The target was a cupin domain-containing protein from Actinomycetota.

Target sequence: MLIARTPQSNHAPQDWFTGDVWYEELIVAPEPFSLRMLSVHFAPGARSWWHTHPVEQVIHVTEGTALVQREGELVRAVAAGESVWFEPGVSHWHGAAPGTFMTHLAAQQADAAGETVAWLRPVTDAEYRAA

Starting antibody Fv, with heavy and light chains each numbered sequentially: VH: QVQLQQSDAELVKPGASVKISCKASGYTFTYSNMHWVKQKPEQGLEWIGYIVPKDDHTKYNEKFKGKATLTADKSSSTAYMQLNSLTSEDSAVYFCKMSLRGYWGQGTTLTVSS VL: DIVMTQSQKFMSTSLGNRVSVTCKASQNVNNFLAWFQQKPGQSPKTLIYSASRRASGVPDRFTGSGSGTDFTLTINNVQSEDLAEYFCQQDYSSPLTFGGGTKLEIK

Predicted complex (target, then binder):
Amino acid sequence: MLIARTPQSNHAPQDWFTGDVWYEELIVAPEPFSLRMLSVHFAPGARSWWHTHPVEQVIHVTEGTALVQREGELVRAVAAGESVWFEPGVSHWHGAAPGTFMTHLAAQQADAAGETVAWLRPVTDAEYRAA
Amino acid sequence: QVQLQQSDAELVKPGASVKISCKASGYTFTYSNMHWVKQKPEQGLEWIGYIVPKDDHTKYNEKFKGKATLTADKSSSTAYMQLNSLTSEDSAVYFCKMSLRGYWGQGTTLTVSS
Amino acid sequence: DIVMTQSQKFMSTSLGNRVSVTCKASQNVNNFLAWFQQKPGQSPKTLIYSASRRASGVPDRFTGSGSGTDFTLTINNVQSEDLAEYFCQQDYSSPLTFGGGTKLEIK
């Protein structure tokens, strides 16, 4: 059993997100396991880049309203208390709806090489506003 | 098991162009980005950029814009790097690399000589 | 650009000893730090990612530590096969940058 306490808040890397984003690594499973849980905070208009996961990702919105989009589909809103499962290998993004901060938990695993995410490209303002 | 097989060493003249290949196997090619790295004995390792095989998006180190062009062929699971307007400063070993933490190819030695 | 500095270019040690290779980032990179091993005549191999997590198949005598700007790769119980050059790399911000390398000699 591992109890994680007092996680540090960090600024997200500028290359993988648009706008202001902070995160905490709430818990990271010890080797050889790879399950990790984060809490991620988005300022209004902030969002991830388009990305994929080699395994899967679940997000659970705890505050505000998220926007999510799976490649080839329309942008969808996700309210606090709701969750999204993202399948492996399919491009998607998530971020805060305009005019509000958004916080979500993220749960994800790594592949055999230790990779949890592959970042593709930024989400343009046009793509973001198409919600 | 992941394998990245690069094309053979090249000896070329200044001003020419070269295209280095990196054939991937053992994983889903479109699930990971392909990075390219330059190594010179005295200057160490330099990141050139990456390509996203899924949609051909590229990101370059500003230092290599105009010098390097990255492409990918999903049907053959092969990434390519073209180097243009070669000078002696381009003589190095070039590696392809699966994503940020993945496997490295065996390297391709490029020699630019007059 | 984030500059990665490995102040020790060469290190020499004996079998069974503990050695520490250091790496300093010019600005905070959180835990976005990897360590690579390159044996003579070979391509690099990933040892550590996320500052402290061992890649698959890496012996537990290799450990990574640190966060922010100061990072350390520790090799316990040095073996003859550990003769190599060791590089750190940050993957926090583009361009991705490497340290200058540290060559470990075993006597």

All structures and binding effects described here were predicted by computation, and none was measured.

The first mutant carried histidine in place of heavy Tyr31, a CDR-H1 residue that lay against target Pro54, Pro88 and Gly89. This variant was predicted to bind about as well as the parent sequence, which was retained. Histidine kept only the Gly89 contact, suggesting that the prolines contributed little.

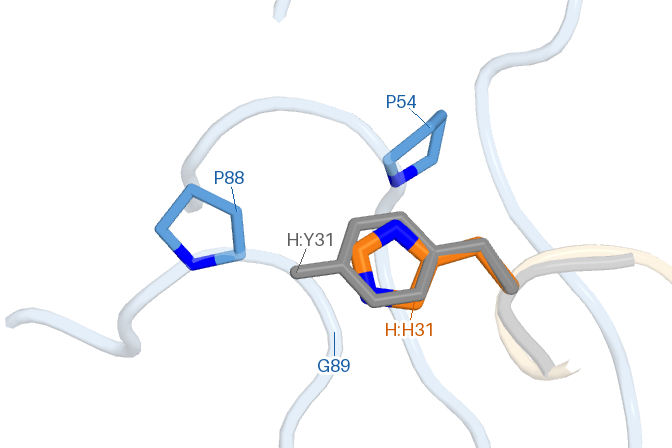
Histidine in place of heavy Tyr31 near target Pro54, Pro88 and Gly89, with the old side chain gray, the new one orange and target residues blue. Dashes in these pictures mark polar contacts in a single prediction; only those that persist from model to model count as bonds in the text.

The second mutant had isoleucine in place of heavy His57 in CDR-H2. The histidine had touched target Leu120 and Arg121 and hydrogen-bonded to the Leu120 backbone. The mutation was judged inconsequential for predicted binding and was not kept. Isoleucine contacted only Arg121, so the hydrogen bond appeared dispensable.

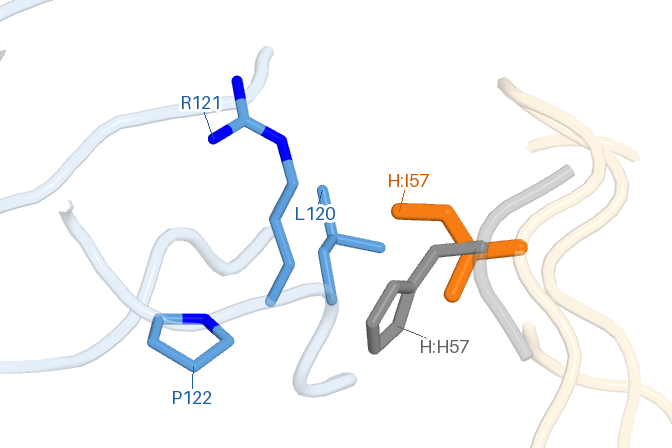
Isoleucine in place of heavy His57, with target Leu120, Arg121 and Pro122.

The third mutant had glutamate in place of heavy Asp55, a CDR-H2 residue salt-bridged to target Arg121. Predicted affinity turned out higher, and this became the parent sequence. Glutamate preserved the bridge and also reached target Leu120, although heavy His57 no longer rested against that residue. The extra methylene probably allowed charge pairing and nonpolar contact at once.

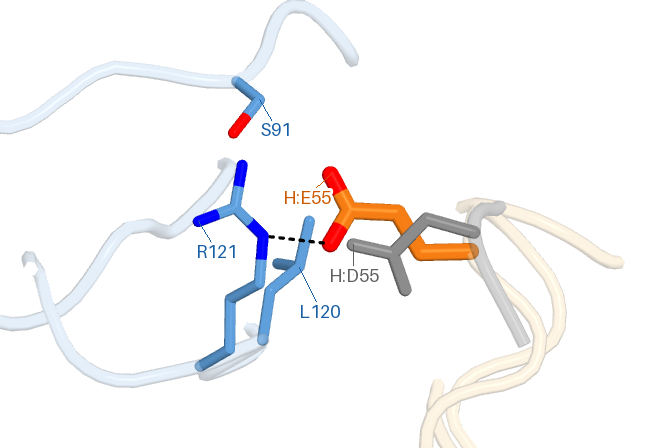
Glutamate in place of heavy Asp55, with target Ser91, Leu120 and Arg121.

The fourth mutant combined leucine in place of heavy Asn33, tryptophan in place of heavy Tyr103, tyrosine in place of light Ser52 and leucine in place of light Ser56. Asn33 in CDR-H1 had hydrogen-bonded to the target Trp119 backbone, Tyr103 in CDR-H3 had touched target Ala113, and the CDR-L2 serines had grazed target Glu31 and Ala112, respectively. The effect on computed binding was strongly detrimental, and the set was discarded. Trp103 kept the Ala113 contact, but the other new residues made only marginal contact. Leucine could not supply the side-chain hydrogen bond of Asn33, and hydrogen bonds from heavy Arg101 to target Glu115 and light Asn30 to target Tyr23 also disappeared. These losses may have mattered, but no mutation was isolated.

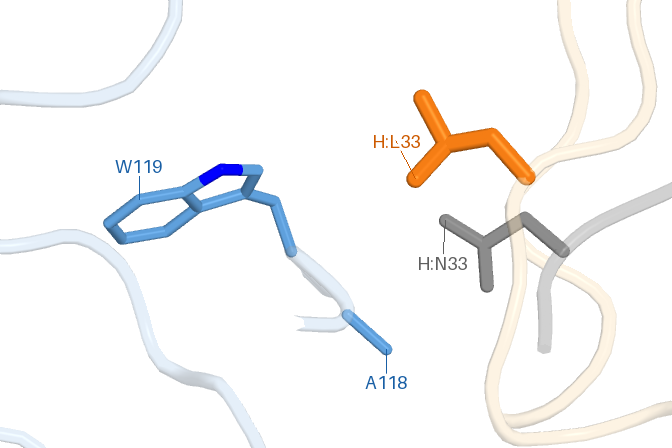
Leucine in place of heavy Asn33, with target Ala118 and Trp119.

The fifth mutant had tyrosine in place of heavy Arg101 and alanine in place of light Ser94. Arg101 in CDR-H3 had engaged target Glu115 through a salt bridge and a backbone hydrogen bond, while Ser94 in CDR-L3 had bonded to target Asp15 through both backbone and side chain. The mutant was classified as reducing predicted affinity and was dropped. Both backbone bonds survived and Tyr101 lay against Glu115, but the salt bridge and the serine hydroxyl were gone. A new bond from light Ser93 to Asp15 apparently did not make up for them.

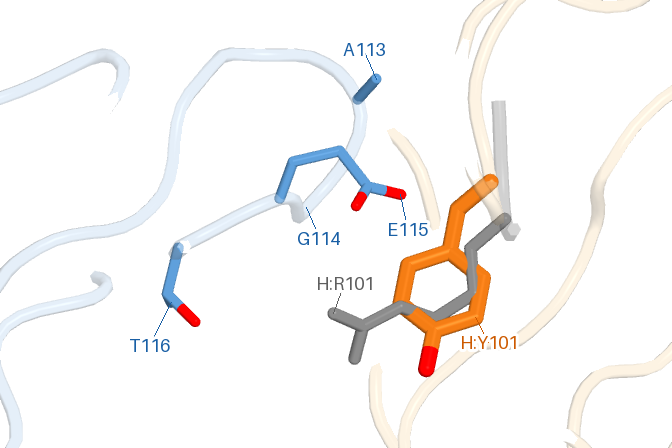
Tyrosine in place of heavy Arg101, with target Ala113, Gly114, Glu115 and Thr116.

The sixth mutant paired aspartate in place of heavy Glu55 with tyrosine in place of heavy Arg101. The old residues had formed salt bridges with target Arg121 and Glu115, respectively, and Glu55 had also touched target Leu120. With these mutations, the target was expected to be held far more weakly, so the parent sequence stood. Asp55 kept its bridge but lost Leu120, Tyr101 could not pair with the charge of Glu115, and heavy Lys54 left target Thr52. The costs of the two mutations probably accumulated.

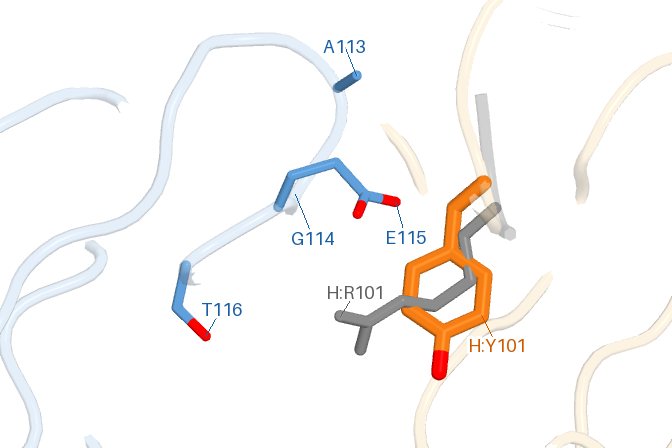
Tyrosine in place of heavy Arg101 in the sixth mutant, with target residues Ala113 to Thr116.

The seventh mutant carried only tyrosine in place of heavy Arg101, the salt-bridge partner of target Glu115. This variant was a weaker predicted binder than the parent sequence and was rejected. Tyrosine again kept the backbone bond and rested against Glu115, while light Ser94 lost its side-chain bond to target Asp15. In this background, the ring seemed a poor exchange for the charge pair.

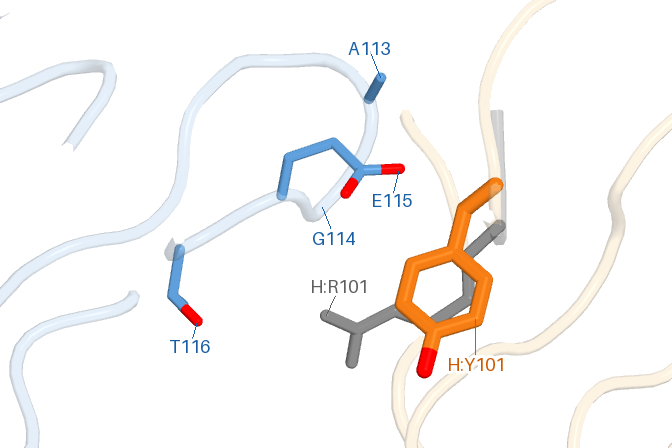
Tyrosine in place of heavy Arg101 as a single mutation, with target residues Ala113 to Thr116.

The eighth mutant combined aspartate in place of heavy Glu55, tryptophan in place of heavy His57, tyrosine in place of heavy Arg101 and leucine in place of light Asp91. Glu55 had engaged target Leu120 and Arg121, His57 had touched Arg121, Arg101 had paired with target Glu115, and Asp91 in CDR-L3 had only brushed target Trp16. The combination was judged a gain for predicted binding, and all four mutations entered the parent sequence. Asp55 and Tyr101 behaved as in the sixth mutant, whereas Trp57 spread across target Trp49, Arg121 and Pro122, and Leu91 remained at the edge of Trp16. New hydrogen bonds linked heavy Tyr31, heavy Tyr50 and light Ser56 to target Thr52, Leu120 and Ala112, respectively. Comparison with the sixth mutant attributed the recovery to Trp57, Leu91 or both. The broad indole surface and the removal of a charge beside Trp16 were each plausible causes.

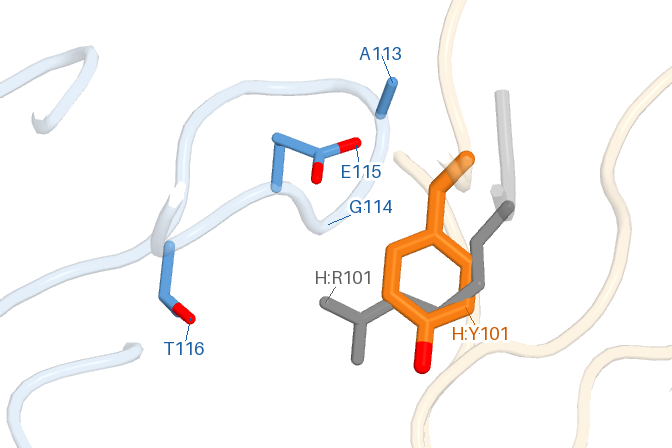
Tyrosine in place of heavy Arg101 in the eighth mutant, with target residues Ala113 to Thr116.

The ninth mutant had phenylalanine in place of light Leu91, which made slight contact with target Trp16. Predicted affinity turned out essentially unchanged, and leucine was retained. The ring engaged Trp16 no more closely, suggesting that added bulk offered little here.

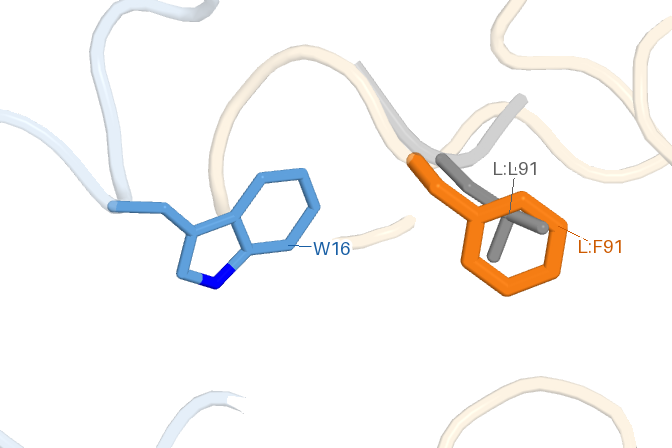
Phenylalanine in place of light Leu91, with target Trp16.

The tenth mutant had arginine in place of heavy Leu100, a CDR-H3 residue whose backbone hydrogen-bonded to target Glu115. The effect on modelled binding was detrimental, and the mutation was dropped. Arginine kept that bond, reached target Trp16 and formed a salt bridge with Glu115. However, heavy Ser99 and Tyr101 lost their hydrogen bonds to Glu115, and heavy Tyr50 lost its bond to target Leu120. The new charge pair appeared to disrupt more than it added.

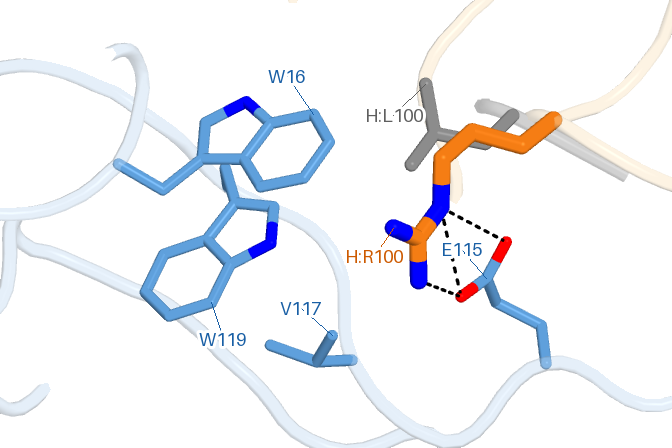
Arginine in place of heavy Leu100, with target Trp16, Glu115, Val117 and Trp119.

The eleventh mutant had asparagine in place of heavy Tyr31 and phenylalanine in place of heavy Leu100. Tyr31 had touched target Gly89, and the backbones of the two residues had bonded to target Thr52 and Glu115, respectively. The mutant was classified as enhancing predicted affinity and became the parent sequence. Those contacts persisted, and Phe100 additionally settled against target Trp16 and Trp119. An uncharged ring among tryptophans offered a likely explanation, although the two mutations were not tested separately.

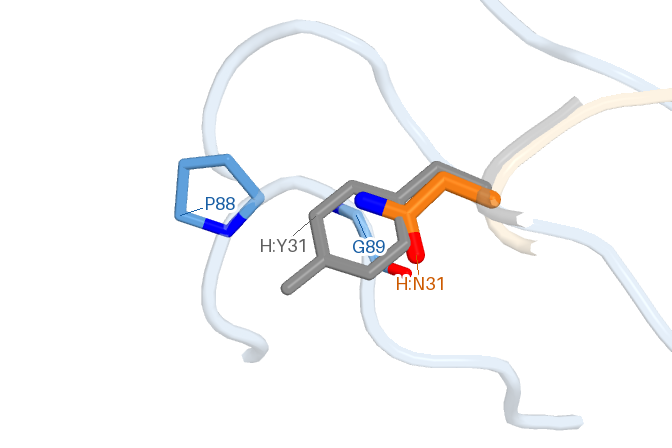
Asparagine in place of heavy Tyr31, with target Pro88 and Gly89.

The twelfth mutant had lysine in place of heavy Tyr101, which lay along target Gly114 and Glu115 and bonded to the latter through its backbone. With this mutation, the target was expected to be held much more weakly, and tyrosine was kept. Lysine only skimmed target Asp111, Ala113 and Glu115. Heavy Lys97 paired with Glu115 instead, and heavy Asn31 lost target Thr52 and Gly89, suggesting a shifted interface. Because arginine had served well here earlier, the likely problem was lost anchoring on Glu115 rather than positive charge itself.

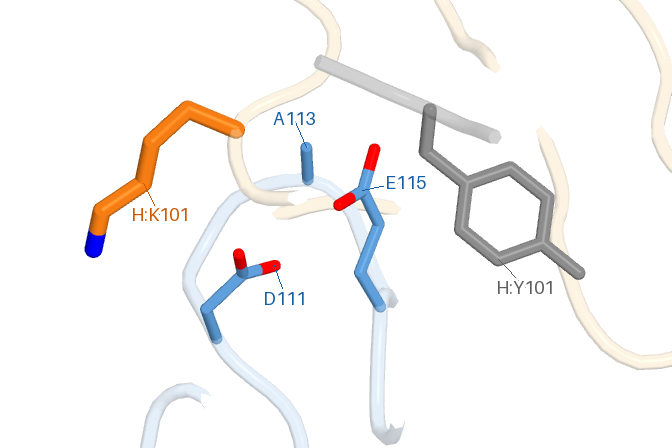
Lysine in place of heavy Tyr101, with the old binder overlaid on the new pose and target Asp111, Ala113 and Glu115 shown.

The thirteenth mutant combined arginine in place of heavy Asn31, glutamine in place of heavy Lys59, lysine in place of light Tyr92 and threonine in place of light Ser93. Asn31 had contacted target Thr52 and Gly89, and Lys59 in CDR-H2 had paired with target Asp15 and touched target Trp49. In CDR-L3, Tyr92 had bonded to the target His11 backbone and covered target Ala12 and Pro13, while Ser93 had grazed Asp15. This variant was a weaker predicted binder than the parent sequence and was discarded. Arg31 added a hydrogen bond to the Gly89 backbone, but Gln59 lost the salt bridge, Lys92 retained only Pro13, and Thr93 stayed peripheral. The losses at heavy 59 and light 92 probably outweighed the gain, though neither was isolated.

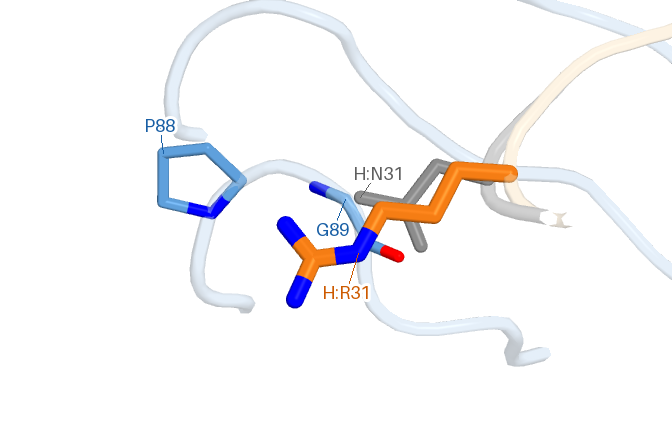
Arginine in place of heavy Asn31, with target Pro88 and Gly89.

The fourteenth mutant had leucine in place of heavy Tyr50 and tyrosine in place of heavy Lys54, both in CDR-H2. Tyr50 had touched target Trp16 and bonded to the target Leu120 backbone, and Lys54 had formed a salt bridge with target Glu71. The pair was judged a large loss for predicted binding and was rejected. Leu50 made no lasting contact, while Tyr54 touched Leu120 and traded the bridge for a hydrogen bond to Glu71. The bridge from heavy Lys59 to target Asp15 also broke. Either mutation could have been responsible.

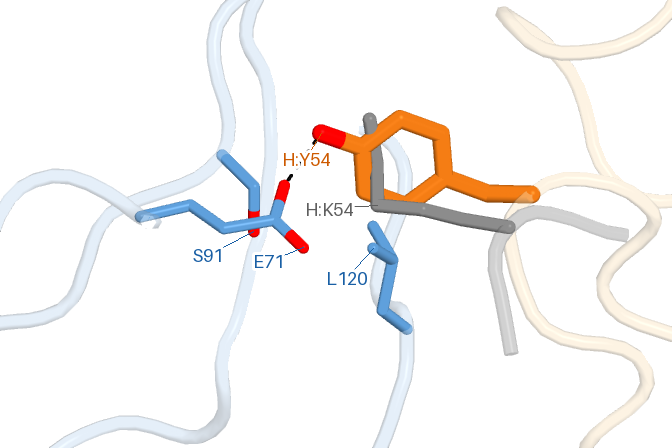
Tyrosine in place of heavy Lys54, with target Glu71, Ser91 and Leu120.

The fifteenth mutant had arginine in place of heavy Ser99, a CDR-H3 residue hydrogen-bonded to target Glu115. Predicted affinity turned out about the same, and serine was retained. Arginine formed a salt bridge with target Asp111 and touched target Glu115 and Ala118, which may simply have offset the lost hydrogen bond.

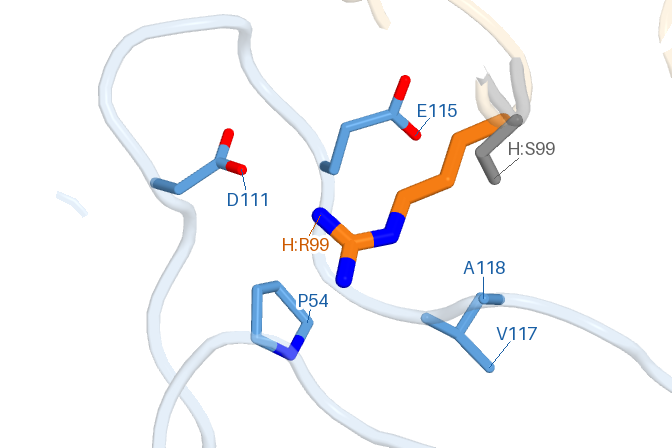
Arginine in place of heavy Ser99, with target Pro54, Asp111, Glu115, Val117 and Ala118.

The best design was the eleventh mutant, which was predicted to bind far better than the starting antibody and had a confidently modelled interface. It carried the new residues heavy Asn31, Trp57, Phe100 and Tyr101 and light Leu91, with heavy position 55 restored to aspartate.

Final sequence: VH: QVQLQQSDAELVKPGASVKISCKASGYTFTNSNMHWVKQKPEQGLEWIGYIVPKDDWTKYNEKFKGKATLTADKSSSTAYMQLNSLTSEDSAVYFCKMSFYGYWGQGTTLTVSS VL: DIVMTQSQKFMSTSLGNRVSVTCKASQNVNNFLAWFQQKPGQSPKTLIYSASRRASGVPDRFTGSGSGTDFTLTINNVQSEDLAEYFCQQLYSSPLTFGGGTKLEIK

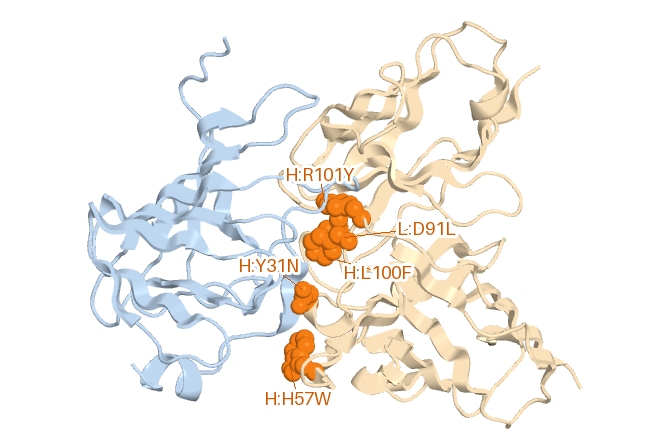
The final complex, with the target pale blue, the binder pale orange and side chains that differ from the start as orange spheres.

Overall, the predictions favored designs with aromatic side chains against the target's tryptophans: heavy Phe100 on Trp16 and Trp119, heavy Tyr50 on Trp16, and heavy Trp57 on Trp49 and nearby Pro122. They also favored keeping heavy Lys54, an acid at heavy 55 and heavy Lys59 opposite target Glu71, Arg121 and Asp15, respectively. Hydrogen bonds from heavy 99 to 101 anchored target Glu115, while heavy Asn33 and light Tyr92 bonded to the backbones of target Trp119 and His11. Much of this evidence came from combined mutations, and the contacts of light Asn30, Asn31, Arg53 and Arg54 with target Tyr23, Glu25, Ala29 and Glu31 were never tested directly.

Heavy 31 and 99 tolerated some variation, and light 91 accepted either leucine or phenylalanine. The predictions argued against arginine at heavy 100, lysine at heavy 101 and combinations that removed established polar contacts. Tyrosine at heavy 101 was disfavored on its own and was carried forward only alongside heavy Trp57 and light Leu91.